How does a small helical protein grip a surface that mixes greasy patches with long, charged side chains? It must cover nonpolar atoms while leaving polar groups a partner or access to water. The target here is a carboxymuconolactone decarboxylase-like domain-containing protein from Gammaproteobacteria, possibly just one domain of it. All structures and binding effects below are inferred by computation, not observed.

Target: MSTRLSQQSVYRLVPRLAKHLTALGNLAVDSTLDRTIVHLVNLRVSQINHCCFCQHMHSQEARDDGEHQVRLDVLPAWREAPCFSTQERAALAWAEALTLISQQPSISDDTYQNALTAFGEQGLIDLTAIIVQINSWNRISVGFQFSPDISI

Starting binder, 78 residues forming two helices joined by a loop: NELIRELRRAKRRLRNSKRQFRKFLHIMSNALRDDDGDGDDLEEAIKEILEIIKEYVEEFEEQEEEIEELEEEIAESQ

Structure prediction before any mutation:
């Protein structure tokens, strides 16, 4: 058990924080983002940010929606894996670039253009909102050391 | 045809909003179960949560009205 504020305390003390973070997932009226891509992005970002709580949640959500375990197993190596579509690869590259923004001097034009081509203007903005959302959840969960309910 | 596409988008927006509401409620339900705060803290949290729920309900009503208006417009165009 962590000695930091619990998940329950954080959201009980400031419920509006949960409201606004959840609302980031209320995308544009005509969003075409596939839930499969949302799950992959949520999980991959959570891996990069070392969020155990979010990794547990999003891997389970992906499987509940029919995702194949083998795709989740190789997700950290998606660049080498043959099982991700061009659109999925564009989303993952964009998600990694935005997550690691403080570690790089810039985001390459290729990464941006690939995402724009795959999703269009509205889809790219919607994808960016999802990436901002999961990074925000990760920061809270890691910062307060939320623990997943995992039994072995 | 265009009205039908607009109706489909409006219905999808409502479904997405309801999904986000359920996620919010799940987080709040968990937050209230582990009740080791004092009564004043709990009362203040509940007041804020109820205000947020009211905001969601108002959003749902607006989205449902939009859907009804589109359905009427489609019916009148046939």
């Amino acid at each position: 058990m962590s000695t930091r504020l619990s998940q329950q305390s954080v959201y009980r003390l400031v419920p509006r924080l949960a409201k606004h973070l959840t609302a980031l997932g209320n995308l544009a009226v005509d969003s075409t983002l596939d839930r499969t891509i949302v799950h992959l992005v949520n999980l991959r970002v959570s891996q990069i940010n070392h969020c155990c709580f979010c990794q547990h949640m999003h891997s389970q959500e992906a499987r509940d929606d029919g995702e194949h375990q083998v795709r989740l197993d190789v997700l950290p190596a998606w660049r080498e894996a043959p099982c991700f579509s061009t659109q999925e690869r564009a989303a993952l590259a964009w998600a990694e670039a935005l997550t690691l923004i403080s570690q790089q001097p810039s985001i390459s034009d290729d990464t941006y253009q690939n995402a724009l081509t795959a999703f269009g203007e509205q889809g790219l903005i919607d994808l960016t909102a999802i990436i901002v959302q999961i990074n925000s959840w990760n920061r809270i969960s890691v910062g307060f050391q939320f623990s997943p309910d995992i039994s072995i | 045809n265009e009205l039908i596409r607009e109706l489909r988008r409006a219905k999808r927006r409502l479904r997405n909003s309801k999904r986000q509401f359920r996620k919010f409620l799940h987080i709040m339900s968990n937050a209230l179960r582990d009740d080791d705060g004092d009564g004043d803290d709990l009362e203040e949290a509940i007041k804020e949560i109820l205000e947020i729920i009211k905001e969601y309900v108002e959003e749902f009503e607006e989205q449902e009205e939009e859907i009804e208006e589109l359905e009427e417009e489609i019916a009148e165009s046939q």

Each candidate makes swaps in the baseline, the best binder so far. Residues belong to the binder unless assigned to the target.

What does p.Gln20Ser + p.Lys23Ala do? The modelled interface improves, and this becomes the baseline. In the first helix, Gln20 rests against target Thr22 and Asn26, whereas Ser20 hydrogen-bonds to that asparagine. Ala23 keeps lysine's contact with target Thr22, and Arg19 no longer sits near the like-charged target Arg35. Shorter side chains may let the helix settle closer, though neither swap is tested alone.

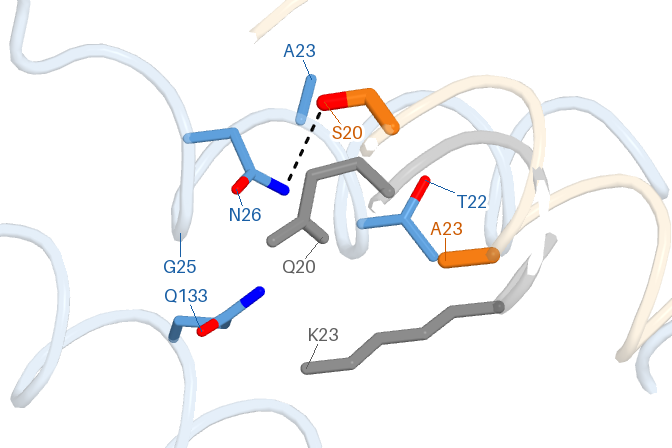
Swaps p.Gln20Ser + p.Lys23Ala near target Thr22 and Asn26, with old side chains gray, new ones orange and target residues blue. In every panel, a dashed line is a polar contact in that particular model; the text follows the consensus of the predictions, so the two can differ.

How does p.Ala31Lys + p.Leu32Ile fare? It scores far below the baseline, with no reliable placement on the target. Ala31, late in the first helix, nestles among target Gln8, Tyr11 and Arg12, while Leu32 only grazes that arginine. A long, positive lysine probably cannot fit where a methyl group does.

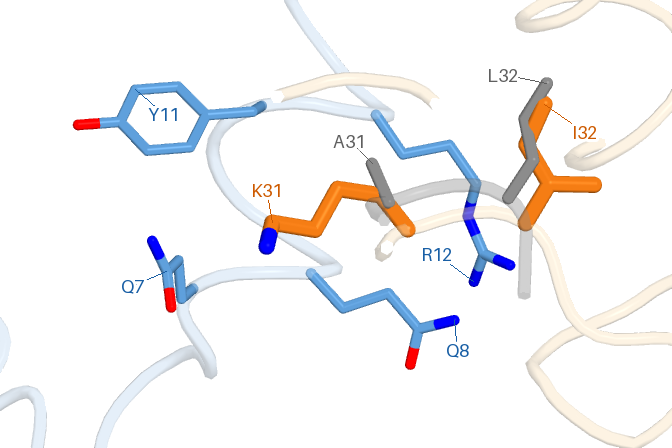
Swaps p.Ala31Lys + p.Leu32Ile beside target Gln8, Tyr11 and Arg12.

What follows from p.Arg12Lys + p.Ala23Met + p.Phe24His? The modelled interface deteriorates sharply, and the binding position becomes uncertain. In the baseline, Arg12 hydrogen-bonds to the backbone of target Val29, Ala23 touches target Thr22, and Phe24 covers target Pro15, Ala18 and Lys19. Methionine may crowd the interface, and polar histidine may cover that patch poorly.

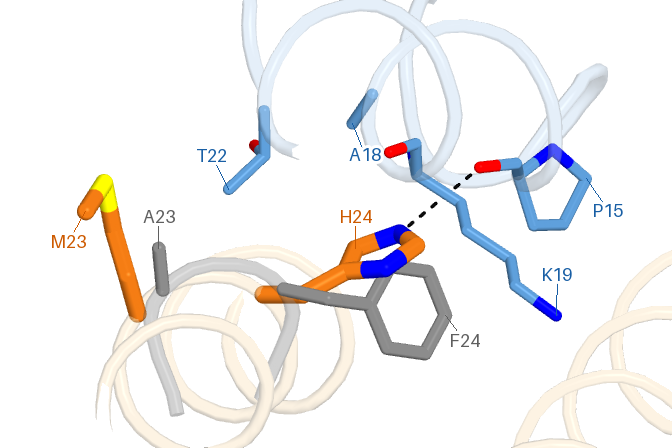
Swaps p.Ala23Met + p.Phe24His with target Pro15, Ala18, Lys19 and Thr22.

Is p.Asn16Tyr + p.Glu55Asp helpful or harmful? It is predicted to be harmful. Asn16 hydrogen-bonds to the backbone of target loop residues Asn26 and Ala28; tyrosine merely leans on the loop, and Ser20 loses its bond too. In the second helix, Asp55 pairs with target Lys19 instead of target Arg16. The missing hydrogen bonds are a plausible cost.

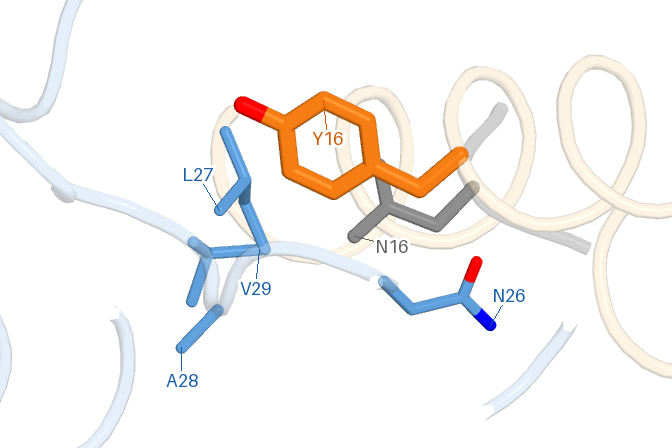
Swap p.Asn16Tyr beside target Asn26, Leu27 and Ala28.

Where does p.Arg9Leu + p.Leu32Val land? It scores below the baseline. Arg9, early in the first helix, lies against target Val29 and forms a salt bridge with target Asp30. Neither Leu9 nor Val32 holds a lasting contact, and Ser20's hydrogen bond disappears. Losing the charge pair likely loosens this end.

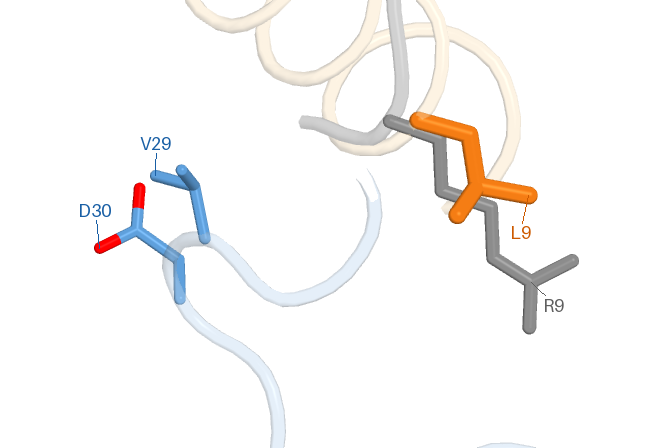
Swap p.Arg9Leu with target Val29 and Asp30.

What about p.Ile27Val + p.Glu55Pro? The pair is predicted to be strongly deleterious, leaving no dependable bound arrangement. Ile27 sits against target Tyr11, Ala18 and Trp137, and valine offers that nonpolar cluster one carbon fewer. Proline cannot make Glu55's salt bridge with target Arg16 and tends to disrupt helices. Either could be responsible.

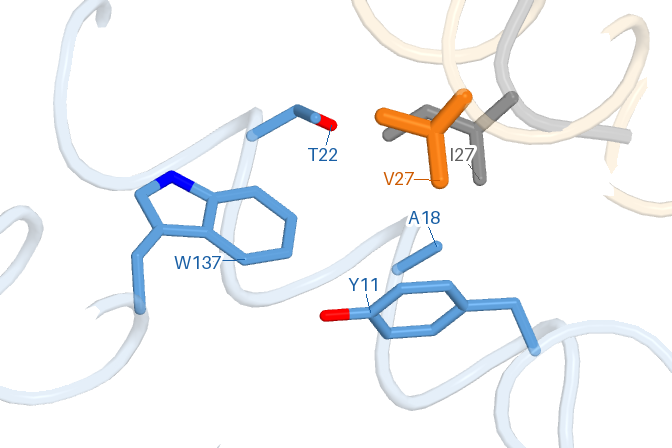
Swap p.Ile27Val near target Tyr11, Ala18 and Trp137.

How does p.Arg12Ile + p.Ile49Tyr compare? The modelled interface deteriorates. Ile12 still touches target Val29 but cannot hydrogen-bond to its backbone. In the second helix, Tyr49 gives up isoleucine's contact with target Pro15, perhaps because a broad ring fits poorly there.

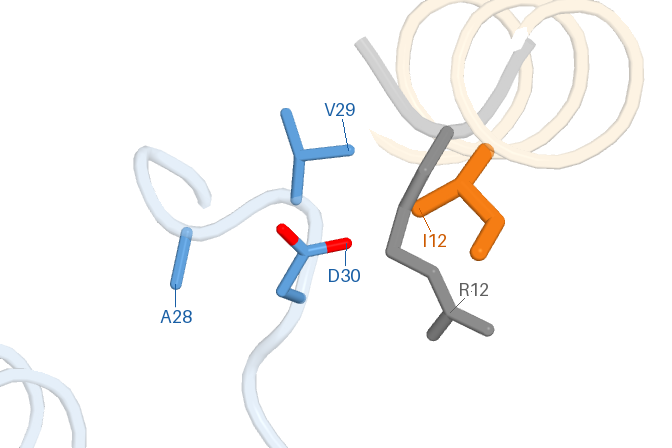
Swap p.Arg12Ile beside target Val29 and Asp30.

What happens with p.Arg12Gln + p.Asp41Glu? It is predicted to boost binding, and both swaps are kept. Gln12 retains contact with target Val29 without the backbone bond, so that bond appears dispensable. Glu41, in the second helix, touches target Leu13, while the salt bridges from Asp41 and Asp36 to target Arg12 vanish. These contacts do not explain the gain.

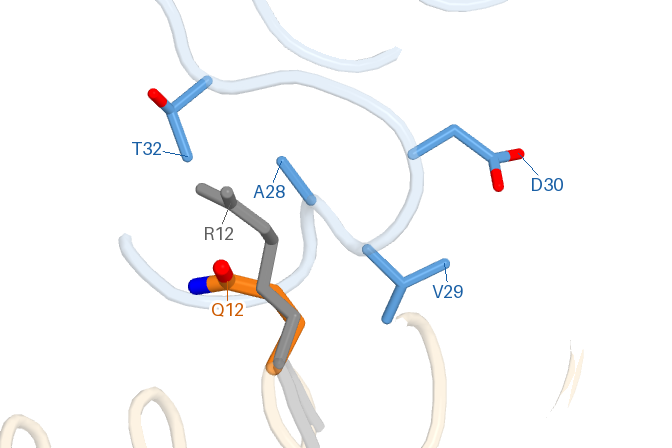
Swap p.Arg12Gln near target Ala28, Val29 and Asp30.

What is the effect of p.Arg19Glu + p.Gly37Ala + p.Glu44Ala? The candidate scores above the baseline and replaces it. Glu19 surrenders arginine's hydrogen bond to target Asn26, and position 44 stays clear of the target. In the connecting loop, however, Ala37 now meets target Arg12, and Asp34 gains a hydrogen bond to target Ser9. A better-seated loop may outweigh the losses, which include Ala31's backbone bond to target Arg12.

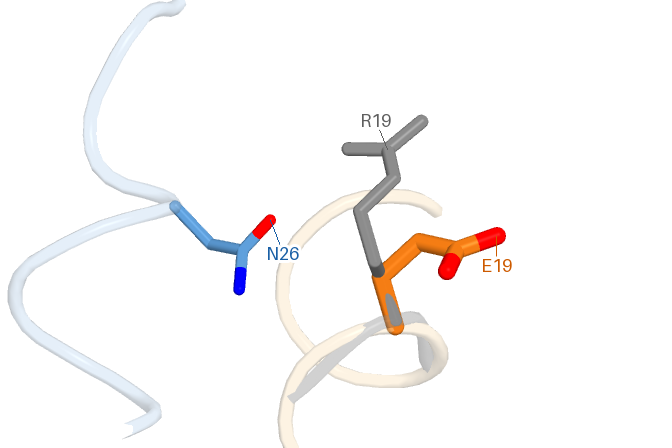
Swap p.Arg19Glu with target Asn26.

What does p.Asn16Gln + p.Phe24Tyr + p.Tyr56Val bring? It is predicted to diminish binding. The longer Gln16 bonds to the backbone of target Leu27 instead of target Asn26 and Ala28. Tyr24 hydrogen-bonds to the backbone of target Pro15 where phenylalanine simply rested on it, and Val56 still touches target Lys19. Asparagine's reach may suit the target loop better, though the swaps cannot be separated.

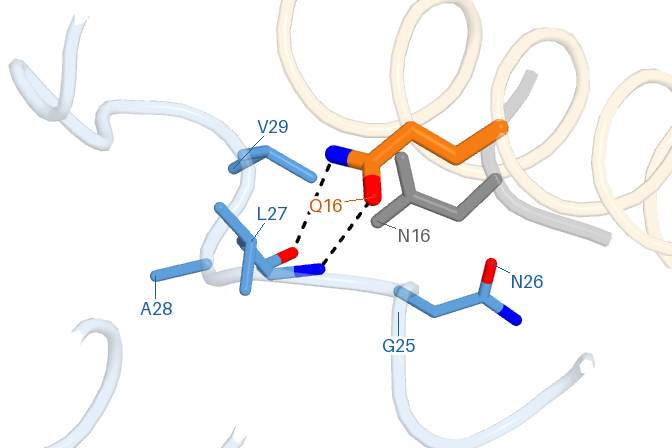
Swap p.Asn16Gln along target Asn26, Leu27 and Ala28.

How about p.Ser20Ala + p.Ala45Leu? This pair is predicted to be deleterious. Without a hydroxyl, Ala20 touches target Asn26 but cannot make serine's bond. Leu45, in the second helix, extends beyond target Arg12 to target Pro15, yet Phe24 loses that proline and Ala31 loses target Tyr11. The extra bulk may displace its neighbours.

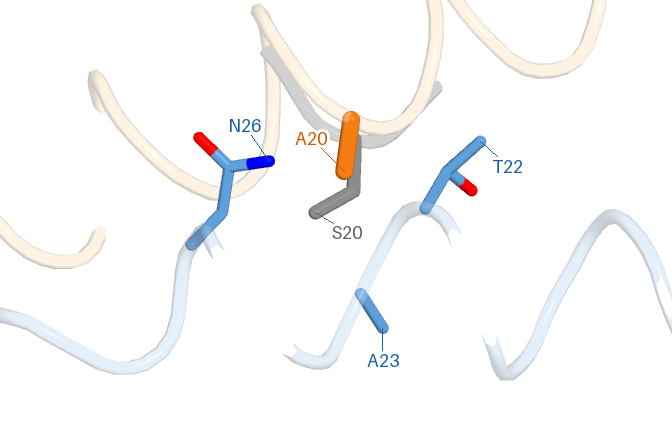
Swap p.Ser20Ala near target Thr22 and Asn26.

What comes of p.Gln12Lys + p.Asn30Phe? The change is predicted to be neutral, and the baseline stays. Lys12 lies against target Val29 as glutamine does, while Phe30 only brushes target Gln8, which asparagine contacts more fully. Lysine's apparent tolerance here suggests that the earlier collapse with p.Arg12Lys came from its companion swaps.

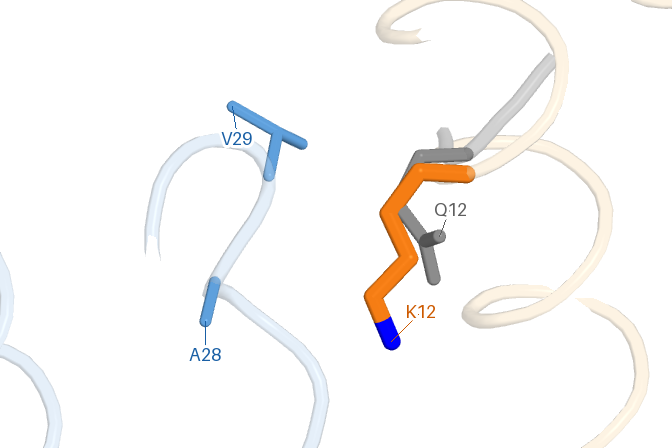
Swap p.Gln12Lys beside target Ala28 and Val29.

Where does p.Arg9Ile + p.Ala45Leu + p.Glu55Asp stand? It scores far below the baseline. Ile9 loses the salt bridge to target Asp30 and scarcely reaches target Val29, although Asp55 keeps the pairing with target Arg16. With Leu45, Phe24 and Ala31 shed the same contacts as before, and Ile49 also leaves target Pro15, strengthening the case for crowding.

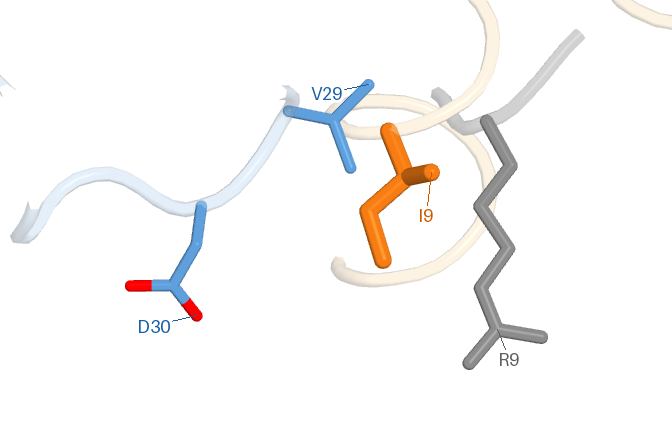
Swap p.Arg9Ile with target Val29 and Asp30.

What results from p.Ser20Thr + p.Glu41Asp + p.Glu55Asp? The modelled interface deteriorates greatly. Thr20 touches target Thr22 instead of bonding to target Asn26, and Asn16 loses both backbone bonds. Asp41 pairs with target Arg12 and Asp55 switches to target Lys19, without rescuing the candidate. Threonine's extra methyl may push the helix off the target loop.

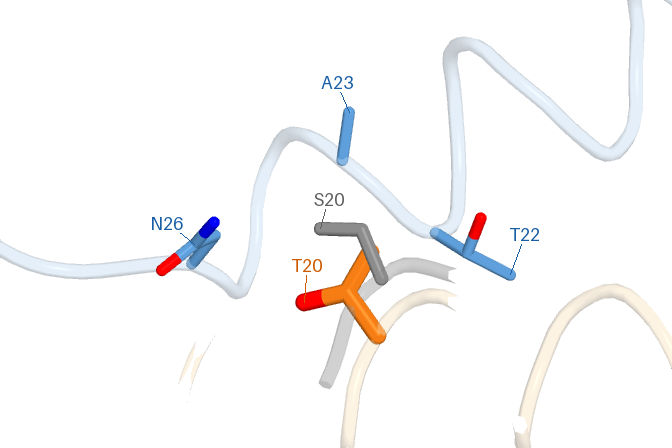
Swap p.Ser20Thr near target Thr22 and Asn26.

How does p.Asn30Asp + p.Val57Asn perform? It is predicted to be harmful. Asp30 only skims target Gln7 and Gln8, and Asn16 loses its bond to the backbone of target Asn26. Position 57 makes no lasting target contact either way, though asparagine could weaken the second helix. The cause is unclear, since Phe30 also loosens the contact with target Gln8 at no evident cost.

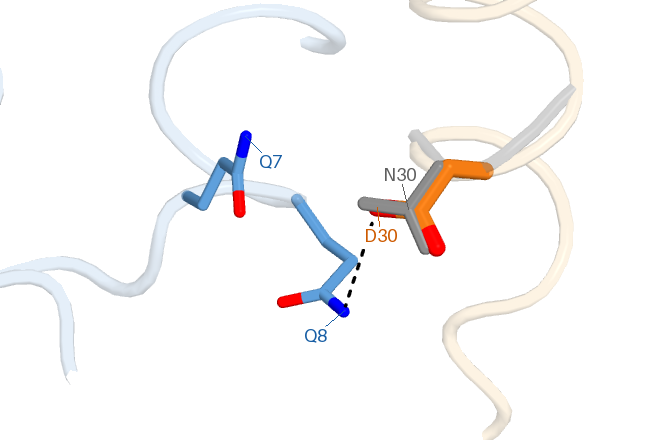
Swap p.Asn30Asp beside target Gln7 and Gln8.

What does p.Arg9Tyr + p.Arg13Asn change? It is predicted to diminish binding substantially. Tyr9 retains contact with target Val29 but cannot form a salt bridge with target Asp30, and Asn13 drops arginine's faint touch on that valine. As with leucine and isoleucine at position 9, the missing positive charge is a likely contributor.

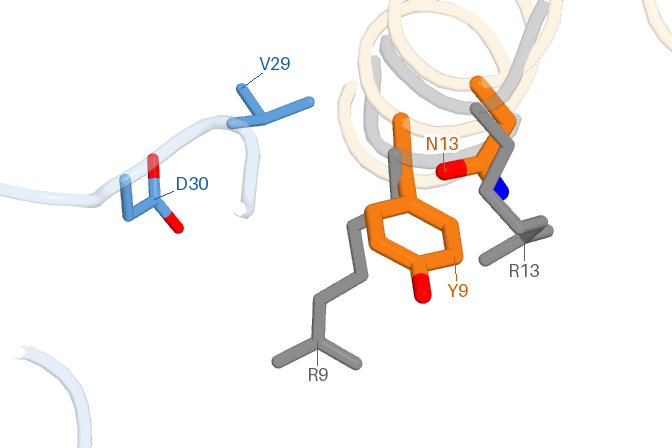
Swaps p.Arg9Tyr + p.Arg13Asn with target Val29 and Asp30.

How does p.Arg5Met + p.Phe24Ile turn out? It scores far below the baseline. Position 5 stays off the target, which points toward position 24. Ile24 trades target Pro15 for target Thr22, while Ile27 loses target Trp137 and Met28 loses target Tyr11. Phenylalanine's flat, nonpolar ring seems to organize the surrounding fit.

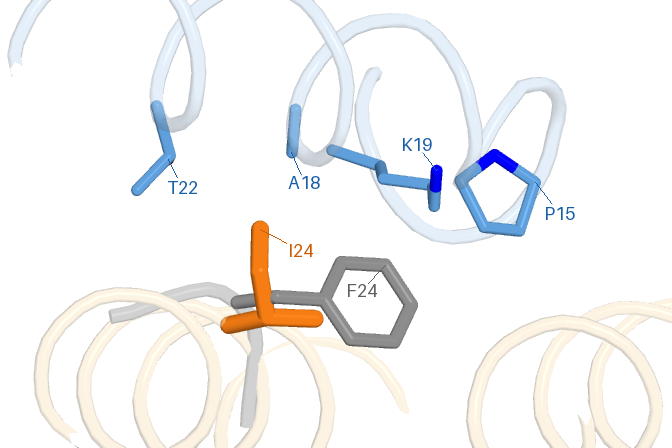
Swap p.Phe24Ile among target Pro15, Ala18, Lys19 and Thr22.

The best design carries p.Arg12Gln + p.Arg19Glu + p.Gln20Ser + p.Lys23Ala + p.Gly37Ala + p.Asp41Glu + p.Glu44Ala. It scores far above the starting binder, with a confidently modelled interface.

Final binder: NELIRELRRAKQRLRNSKESFRAFLHIMSNALRDDDADGDELEAAIKEILEIIKEYVEEFEEQEEEIEELEEEIAESQ

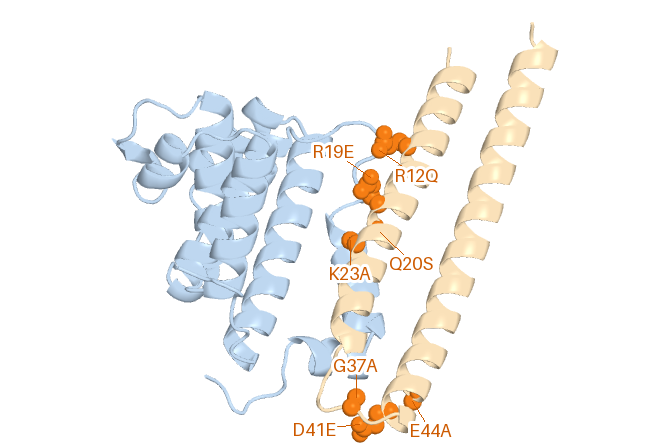
The whole final complex, with the target pale blue, the binder pale orange and side chains that differ from the start as orange spheres.

What, then, does this target want? The predictions favor a nonpolar centre, with Phe24, Ile27 and Met28 covering target Tyr11, Pro15, Ala18 and Trp137, and Ile49 and Ile52 also meeting the proline. Alanines at 23, 31 and 45 appear to permit a close approach. Along the target loop, the preferred partners are positive Arg9 for target Asp30, Asn16 for the backbone and small, polar Ser20 for target Asn26. Acidic Asp34 and Glu55 answer target Arg12 and Arg16, and Ala37 adds contact from the binder's loop.

Because swaps come in groups, individual preferences remain inferences. Positions 12 and 30 allow some variety, but the predictions argue against enlarging the small residues, removing the charge at 9, replacing Phe24, putting proline in the second helix, or giving up the hydrogen bonds at 16 and 20 for extra salt bridges elsewhere.